Designing a minibinder against ENY2

Target, the transcription and mRNA export factor ENY2: MADYGSDKKSRDNQMRSAINQQLVETGEREKLKELLRVRLAECGWRDQLKQLCKEIVRERGLEHVSVDDLVQDITPKARQLVPDTVKKELLQKIRNFLAQQANV

Starting binder, 86 residues: MEEREEREERRRRIRRVLRKMKEAFERAESRGGGDAFFSFLIAAVIAEVFAEESGLSFAEVYEEADGEDAEVVLPLMKLYLLFSED

Backbone model:
Amino acid sequence: MADYGSDKKSRDNQMRSAINQQLVETGEREKLKELLRVRLAECGWRDQLKQLCKEIVRERGLEHVSVDDLVQDITPKARQLVPDTVKKELLQKIRNFLAQQANV
Amino acid sequence: MEEREEREERRRRIRRVLRKMKEAFERAESRGGGDAFFSFLIAAVIAEVFAEESGLSFAEVYEEADGEDAEVVLPLMKLYLLFSED
Repeated sequence: MADYGSDKKSRDNQMRSAINQQLVETGEREKLKELLRVRLAECGWRDQLKQLCKEIVRERGLEHVSVDDLVQDITPKARQLVPDTVKKELLQKIRNFLAQQANV
Repeated sequence: MEEREEREERRRRIRRVLRKMKEAFERAESRGGGDAFFSFLIAAVIAEVFAEESGLSFAEVYEEADGEDAEVVLPLMKLYLLFSED
């Protein structure tokens, strides 16, 4: 109640809250999640990525591989396993989202 | 090999896997941004691989886990399972 000294901060918070509420009400965030989930299921992304992860773990040894190493090694592969059509759809959605945000 | 020793080894494996799962999910959470959901999916795959390479399944870890690490990890495992069903 007493945010008397932070007029810009209060306006920024209200703007961010309104933008976030608009995204939820429009369903854009959930549409992006649904699109990704459906496309990954269609191409077998999970099973392919699991196989790559297992190869790394077996090669280096379970006690020697770190989570950080796995994330760094497989994130580019996880991205490459996404079909080009999905990449194009995601880029377009991200571009539209950034244009709507105006502050990112 | 005695039954007690086998049961204690299984508990150690579950605890190790839970800690690795927690690390994976925490790293995905710290990244933030527009790829947060994708990072969560990658972390879930890593978590599943650690379980399987330790001789466990995702379901076995979910059902047998307890303790502080489980309090962090089990809700995220449940969320991932719900996404996989839809």

The site is a mostly helical surface with a hydrophobic strip that includes target Trp45, Leu49, Val67, Leu70, Val71 and Ala78. Basic residues (Arg37, Arg46, Lys50, Lys54, Arg58) line one edge, and Asp68 sits on another. The binder lays helix 2 along the strip, with helix 1 beside target Val67 and Asp68, and helix 4 beside target Arg37 and Arg46.

All structures and effects on binding here are computed, not measured. Each design is built from and compared with the working design, meaning the best so far.

1. R27A/V45I/Y80F is disfavored by the calculation. On helix 1, Ala27 gives up the arginine's salt bridge to target Asp68, and on helix 4, Phe80 loses the tyrosine's hydrogen bond and packing with target Arg46. Ile45 reaches further than valine, adding target Trp45 and Arg46. The lost polar contacts are a plausible cause, although the three effects cannot be separated.

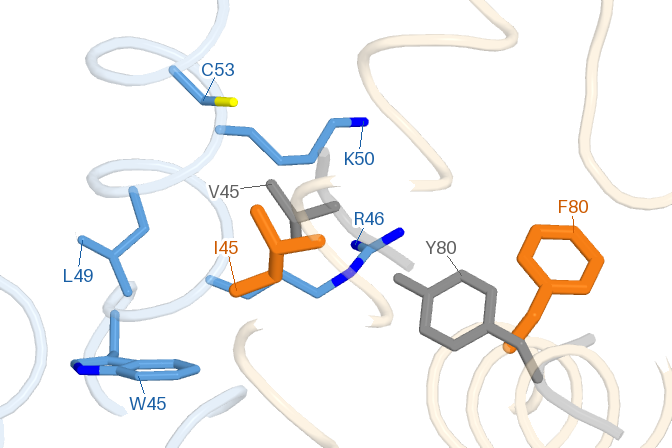
V45I and Y80F near target Trp45, Arg46, Leu49 and Lys50, with old side chains in gray, new ones in orange and target residues in blue. These views use one predicted model apiece and draw its polar contacts as dashes; the text counts only contacts that most of the models share.

2. The calculation disfavors V17I/D86Q. Position 17 on helix 1 has no lasting contact with ENY2 as either residue. At the binder's C-terminus, Gln86 still lies against target Arg37 but cannot form the aspartate's salt bridge, which may be what costs it here.

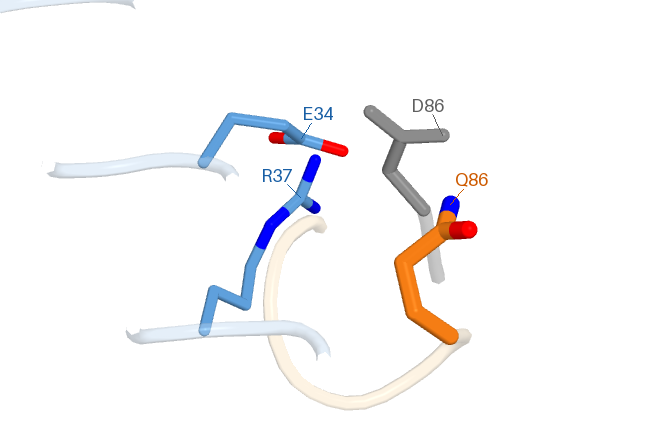
D86Q beside target Glu34 and Arg37.

3. K20L/F50L/D86Q comes out about even, so the starting sequence remains the working design. Leu20 rests on target Val67 as the lysine did. Leu50 on helix 2 only grazes the target patch of Leu62, Val67 and Leu70 that phenylalanine covered, and Gln86 trades the salt bridge with target Arg37 for a faint touch. The contacts do not explain why these losses are tolerated.

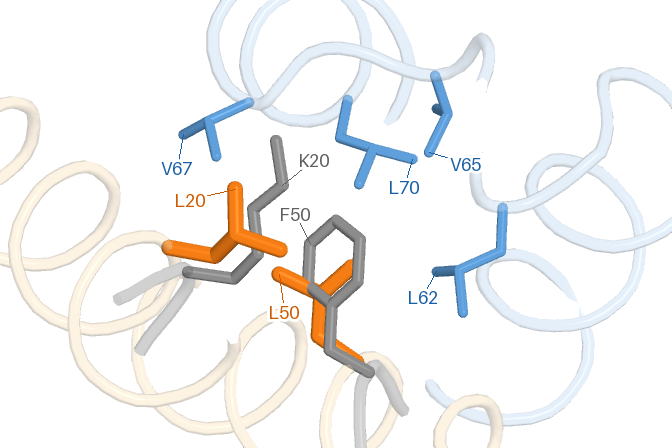
F50L and K20L with target Leu62, Val65, Val67 and Leu70.

4. E23R/S54A/E85Q is favored and becomes the working design. Arg23 on helix 1 keeps the glutamate's contact with target Val67 and adds a salt bridge to target Asp68. Swapping a negative charge for a positive one near that acid is the likeliest benefit, though it is not tested alone. Ala54 brushes target Leu62 as serine did, and Gln85 just reaches target Arg37. Nearby, target Leu62 now packs against binder Lys20 instead of Phe50.

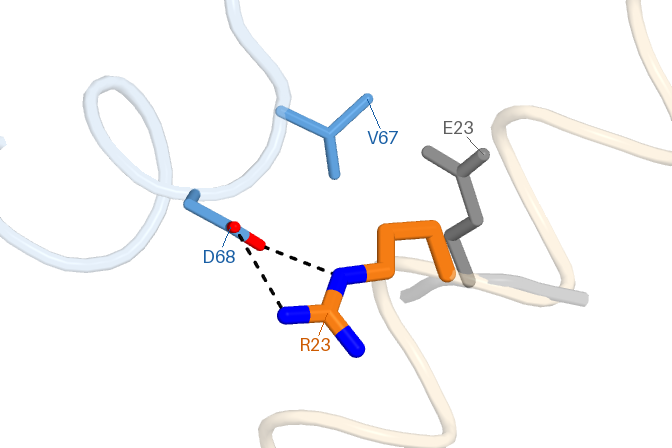
E23R next to target Val67 and Asp68.

5. The calculation is indifferent to K20W/I42E/S84W, which is not kept. Trp20 covers the same target residues as lysine, Leu62 and Val67. Glu42 on helix 2 loses the isoleucine's contact with target Trp45, but hydrogen-bonds to target Thr75 and pairs with Arg79. Trp84, replacing a serine with no stable contact, spreads over target Arg37, Leu40, Ala41 and Arg46. These gains may be offset by the cost of partly burying a carboxylate.

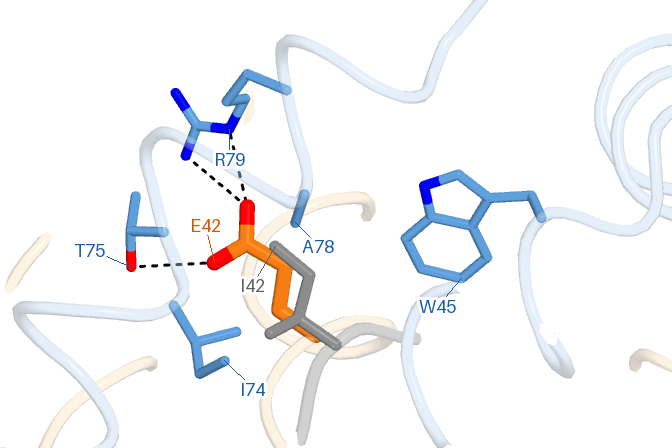
I42E among target Trp45, Thr75, Ala78 and Arg79.

6. F50L/D86Q is favored by the calculation and carried forward. Asp86 no longer holds a steady contact in the working design, so glutamine has no salt bridge to forfeit, and it gains packing and a backbone hydrogen bond with target Arg37. Leu50 lightly touches target Leu62 and Leu70, where phenylalanine packed against Val67 and Leu70. The same pair gave no gain alongside K20L in design 3, so its value seems to depend on the surrounding sequence.

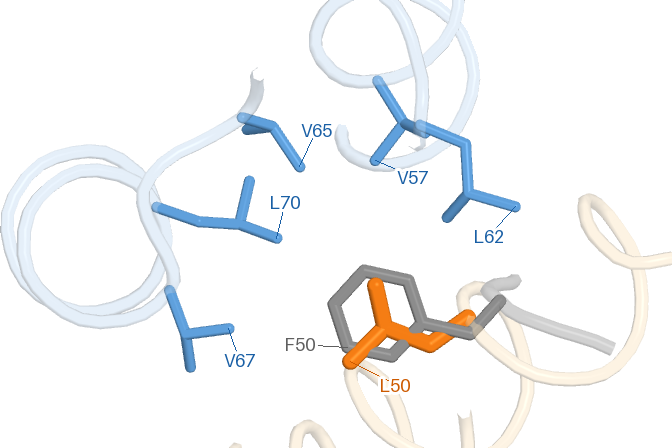
F50L facing target Val57, Leu62, Val65, Val67 and Leu70.

7. E48V/Q86E is disfavored. Glu48 on helix 2 formed salt bridges with target Arg46 and Lys50, whereas valine hardly reaches Lys50. Glu86 loses the glutamine's hold on target Arg37, despite its complementary charge. Either loss could matter, and new contacts elsewhere, including a salt bridge from binder Asp35 to target Arg79, do not make up the difference.

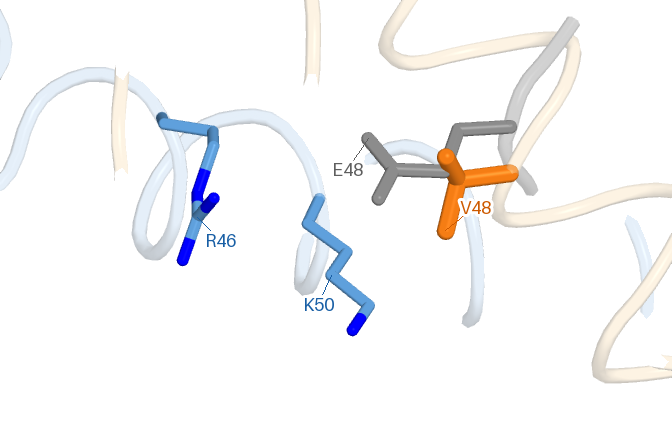
E48V beside target Arg46 and Lys50.

8. The calculation strongly disfavors F38M/V45Q/E53P and finds no reliable placement for the binder, so only the old contacts can be read. Phe38 sat among target Trp45, Ala78, Arg79 and Val82, Val45 lay against target Trp45, Leu49 and Lys50, and Glu53 paired with target Arg58. All three belong to helix 2. Losing an aromatic ring, burying an amide and putting proline in a helix could each be damaging.

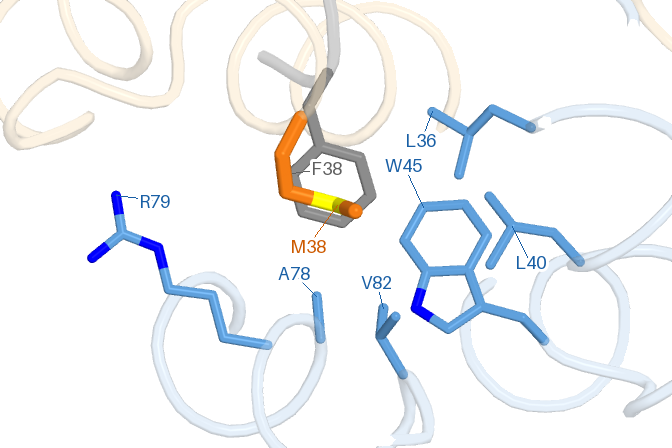
F38M with target Leu36, Trp45, Ala78, Arg79 and Val82.

9. A24L/S57T/L81N is favored, and all three substitutions enter the working design. Leu24 on helix 1 packs against target Val67, which alanine only skimmed. Loop position 57 stays off the interface, while Asn81 makes a new, marginal contact with target Arg46. Binder Tyr80 also engages that arginine and binder Val49 gains target Val57, although the Glu48 salt bridge to target Arg46 and the Gln86 hydrogen bond to target Arg37 disappear. Better hydrophobic coverage is one reasonable reading.

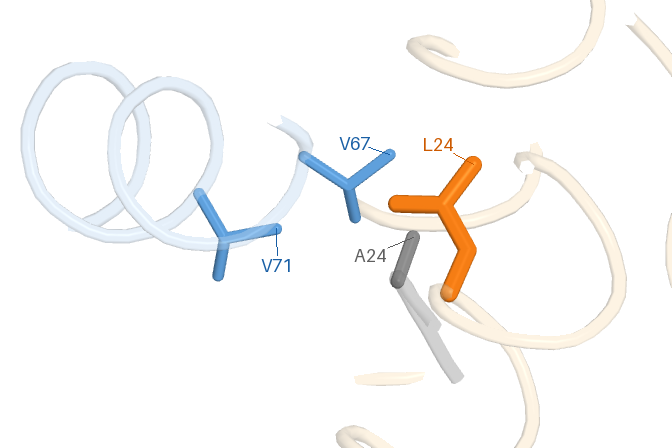
A24L near target Val67 and Val71.

10. R16K/K20R/R31K makes little difference and is left behind. Lys16 loses the arginine's salt bridge to target Glu63. Arg20 keeps the lysine's hydrogen bond to the backbone of target Leu62 and adds another to that of Val65, while Lys31 avoids the close approach of Arg31 to target Arg79. These gains and losses along helix 1 may simply cancel.

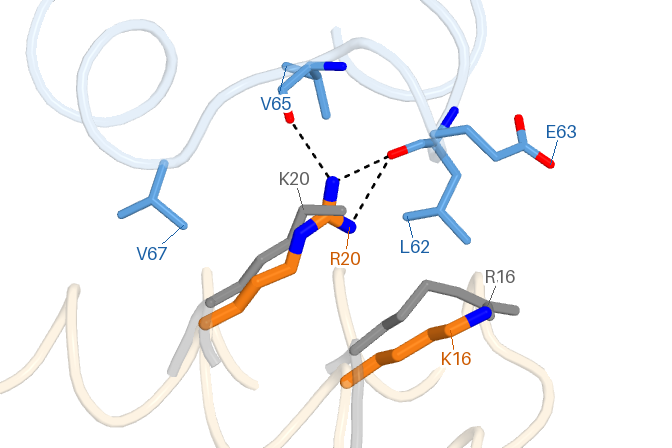
K20R and R16K by target Leu62, Glu63, Val65 and Val67.

11. R31F/E48A/A54P is heavily disfavored, with no trustworthy model of the complex. The substitutions remove an arginine near target Arg79, the glutamate paired with target Lys50, and an alanine in light contact with target Leu62. Pro54 is the main suspect, since proline lacks the backbone NH that helix 2 would use, but the other two may contribute.

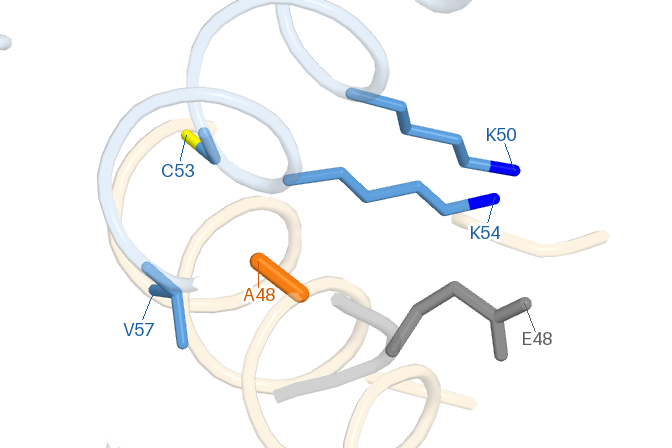
E48A with target Lys50, Cys53, Lys54 and Val57.

12. L41F/I46Q/S84T is disfavored by a wide margin, and the binder's position becomes uncertain. Ile46 occupied a nonpolar patch formed by target Cys53, Leu70, Val71 and Ile74, where glutamine would probably lack hydrogen-bond partners. Phe41 may also crowd target Trp45, against which the leucine fitted. Ser84 was only at the fringe of target Arg46, making it a less likely cause.

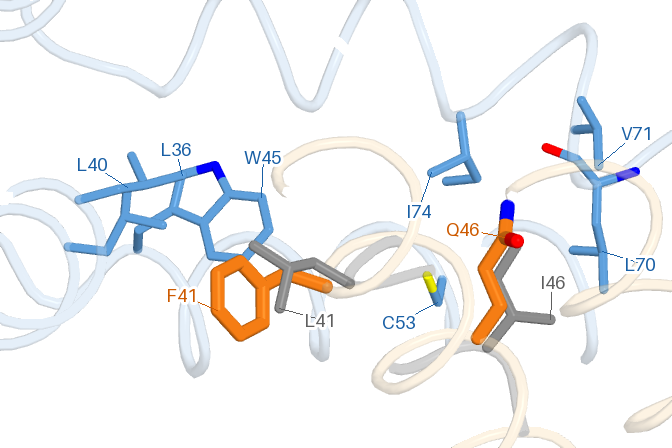
I46Q and L41F among target Trp45, Cys53, Leu70, Val71 and Ile74.

13. I14A/E48K is neither favored nor disfavored, and the working design stands. Position 14 on helix 1 stays clear of ENY2. Lys48 loses the glutamate's salt bridge to target Lys50 and scarcely meets it. Tolerance of a charge reversal suggests that Glu48 is dispensable here, and that losing its charge is unlikely to explain design 11.

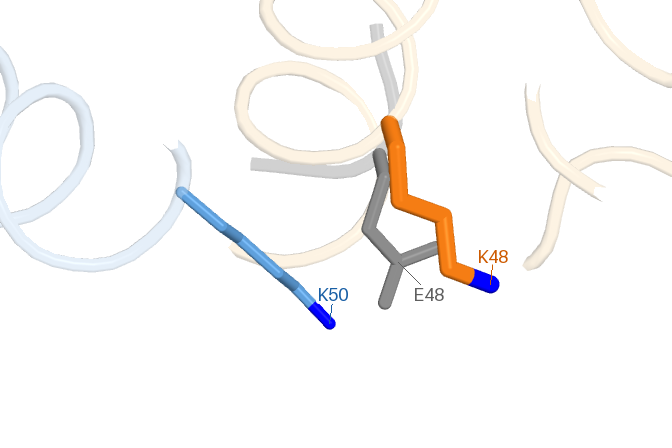
E48K next to target Lys50.

14. The calculation strongly disfavors L41I/I42Y/Y80Q. Ile41 still meets target Trp45, and Tyr42 retains the isoleucine's target partners, Trp45, Thr75 and Ala78. The clearest loss is at position 80, where tyrosine hydrogen-bonded to target Arg46 and Lys50 and glutamine merely grazes Arg46. A poorer fit on helix 2 may add to this, but the contacts do not fully explain so large a drop.

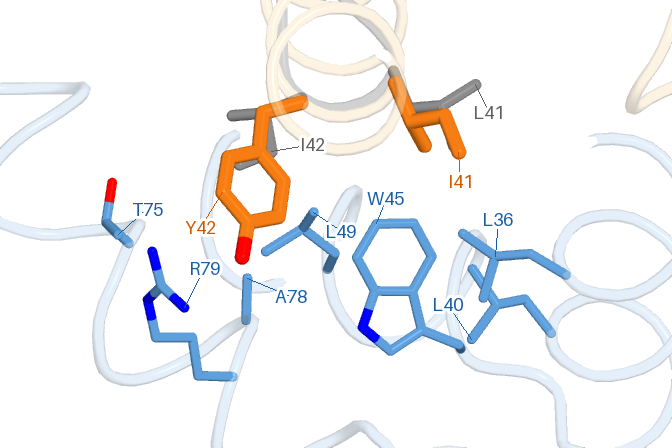
I42Y and L41I near target Trp45, Leu49, Thr75 and Ala78.

15. K20L/A36R/D66E leaves the prediction about where it was and is not adopted. Leu20 keeps contact with target Val67 but cannot make the lysine's hydrogen bond to the backbone of target Leu62. Binder Arg16 now bonds to the backbone of that same loop, perhaps compensating. Binder positions 36 and 66 have no regular partner on ENY2 before or after.

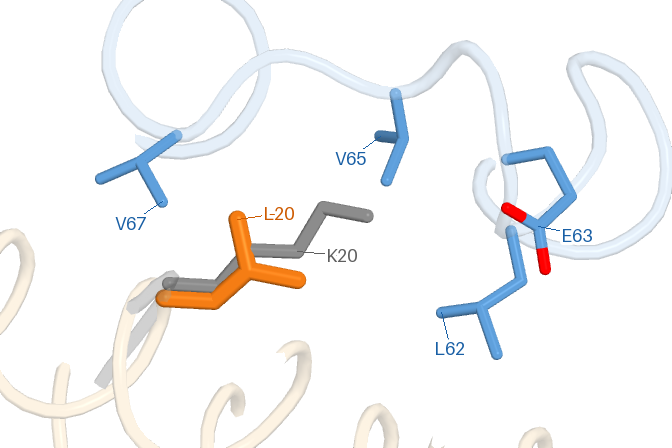
K20L beside target Leu62, Glu63, Val65 and Val67.

16. With K20F/V49A/L50Y the result is roughly a tie, so nothing is carried forward. Phe20 spreads across target Val65, Ser66, Val67 and Leu70. Tyr50 packs more fully than leucine against target Val57, Leu62 and Val65, and replaces the hydrogen bond that Lys20 made to the target backbone. However, Ala49 keeps only target Cys53 of the valine's partners, and binder Glu48 loses target Lys50. Filling one region seems to balance emptying another.

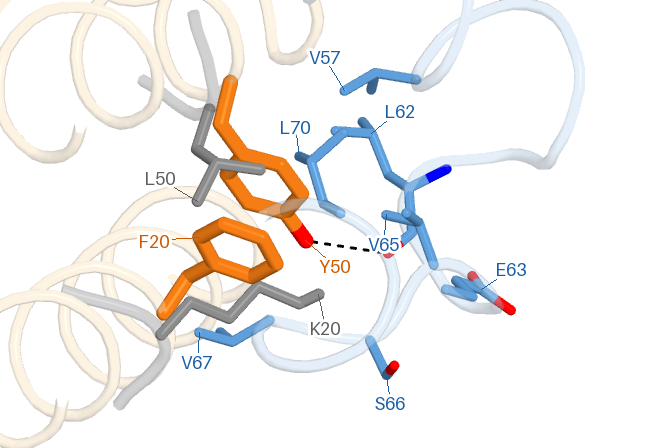
K20F and L50Y with target Val57, Leu62, Val65, Ser66, Val67 and Leu70.

17. K20L/R27E/L76N is disfavored by the calculation. Arg27 lay against target Val71 and paired with target Asp68, whereas Glu27 puts a negative charge beside that aspartate. Leu20 keeps target Val67 while dropping the lysine's hydrogen bond, and it was tolerated in designs 3 and 15. Repulsion is therefore the likelier cause, although Asn76, which has no steady ENY2 contact, could unsettle helix 4.

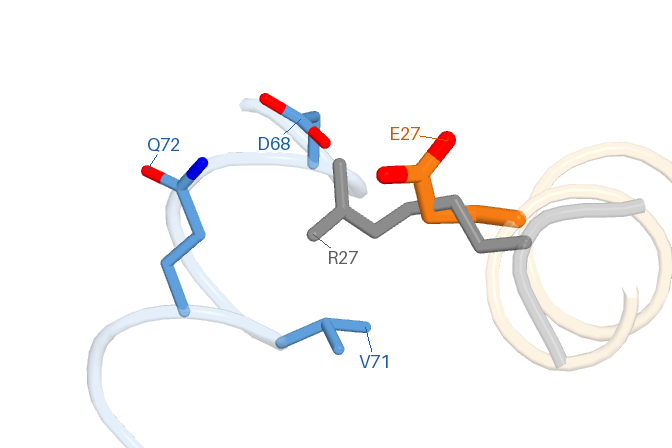
R27E near target Asp68, Val71 and Gln72.

The best overall is design 9, which carries E23R/A24L/F50L/S54A/S57T/L81N/E85Q/D86Q. The calculation favors it far above the start and predicts its interface with confidence.

Final sequence: MEEREEREERRRRIRRVLRKMKRLFERAESRGGGDAFFSFLIAAVIAEVLAEEAGLTFAEVYEEADGEDAEVVLPLMKLYNLFSQQ

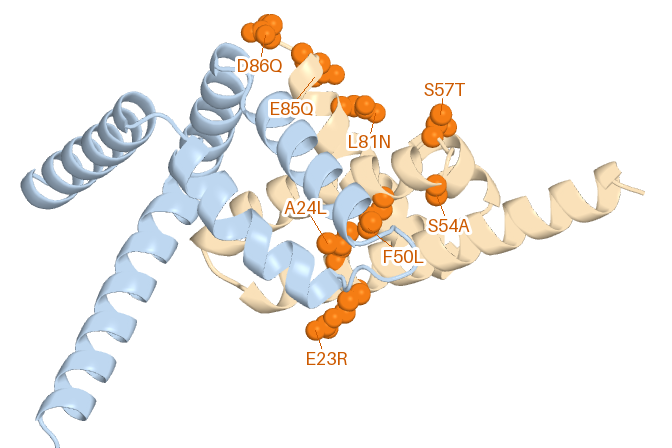
The final complex, with ENY2 in pale blue, the binder in pale orange and side chains that differ from the start as orange spheres.

The predictions favor a binder with an unbroken, nonpolar face on helix 2. Binder Phe38, Leu41 and Ile42 gather around target Trp45, while Val45, Ile46 and Val49 continue along the strip toward target Cys53, Val57 and Leu70. Beside them, binder Glu48, Glu52 and Glu53 meet target Lys50, Lys54 and Arg58, though Glu48 appears replaceable.

On helix 1, the favored pattern is arginine at 23 and 27 around target Asp68, with leucine at 24 against target Val67. On helix 4, it is Tyr80 at target Arg46, with Phe83 covering target Leu40 and Ala41. Binder positions 20 and 50 accept several large side chains, and the value of Gln86 depends on context.

The things to avoid, all inferred from combined substitutions, are proline in helix 2, glutamine at binder 45 or 46, and the loss of Arg27 or Tyr80. Reshaping binder positions 38, 41 and 42 also looks risky for predicted binding, although a design with Glu42 reaching target Arg79 holds level.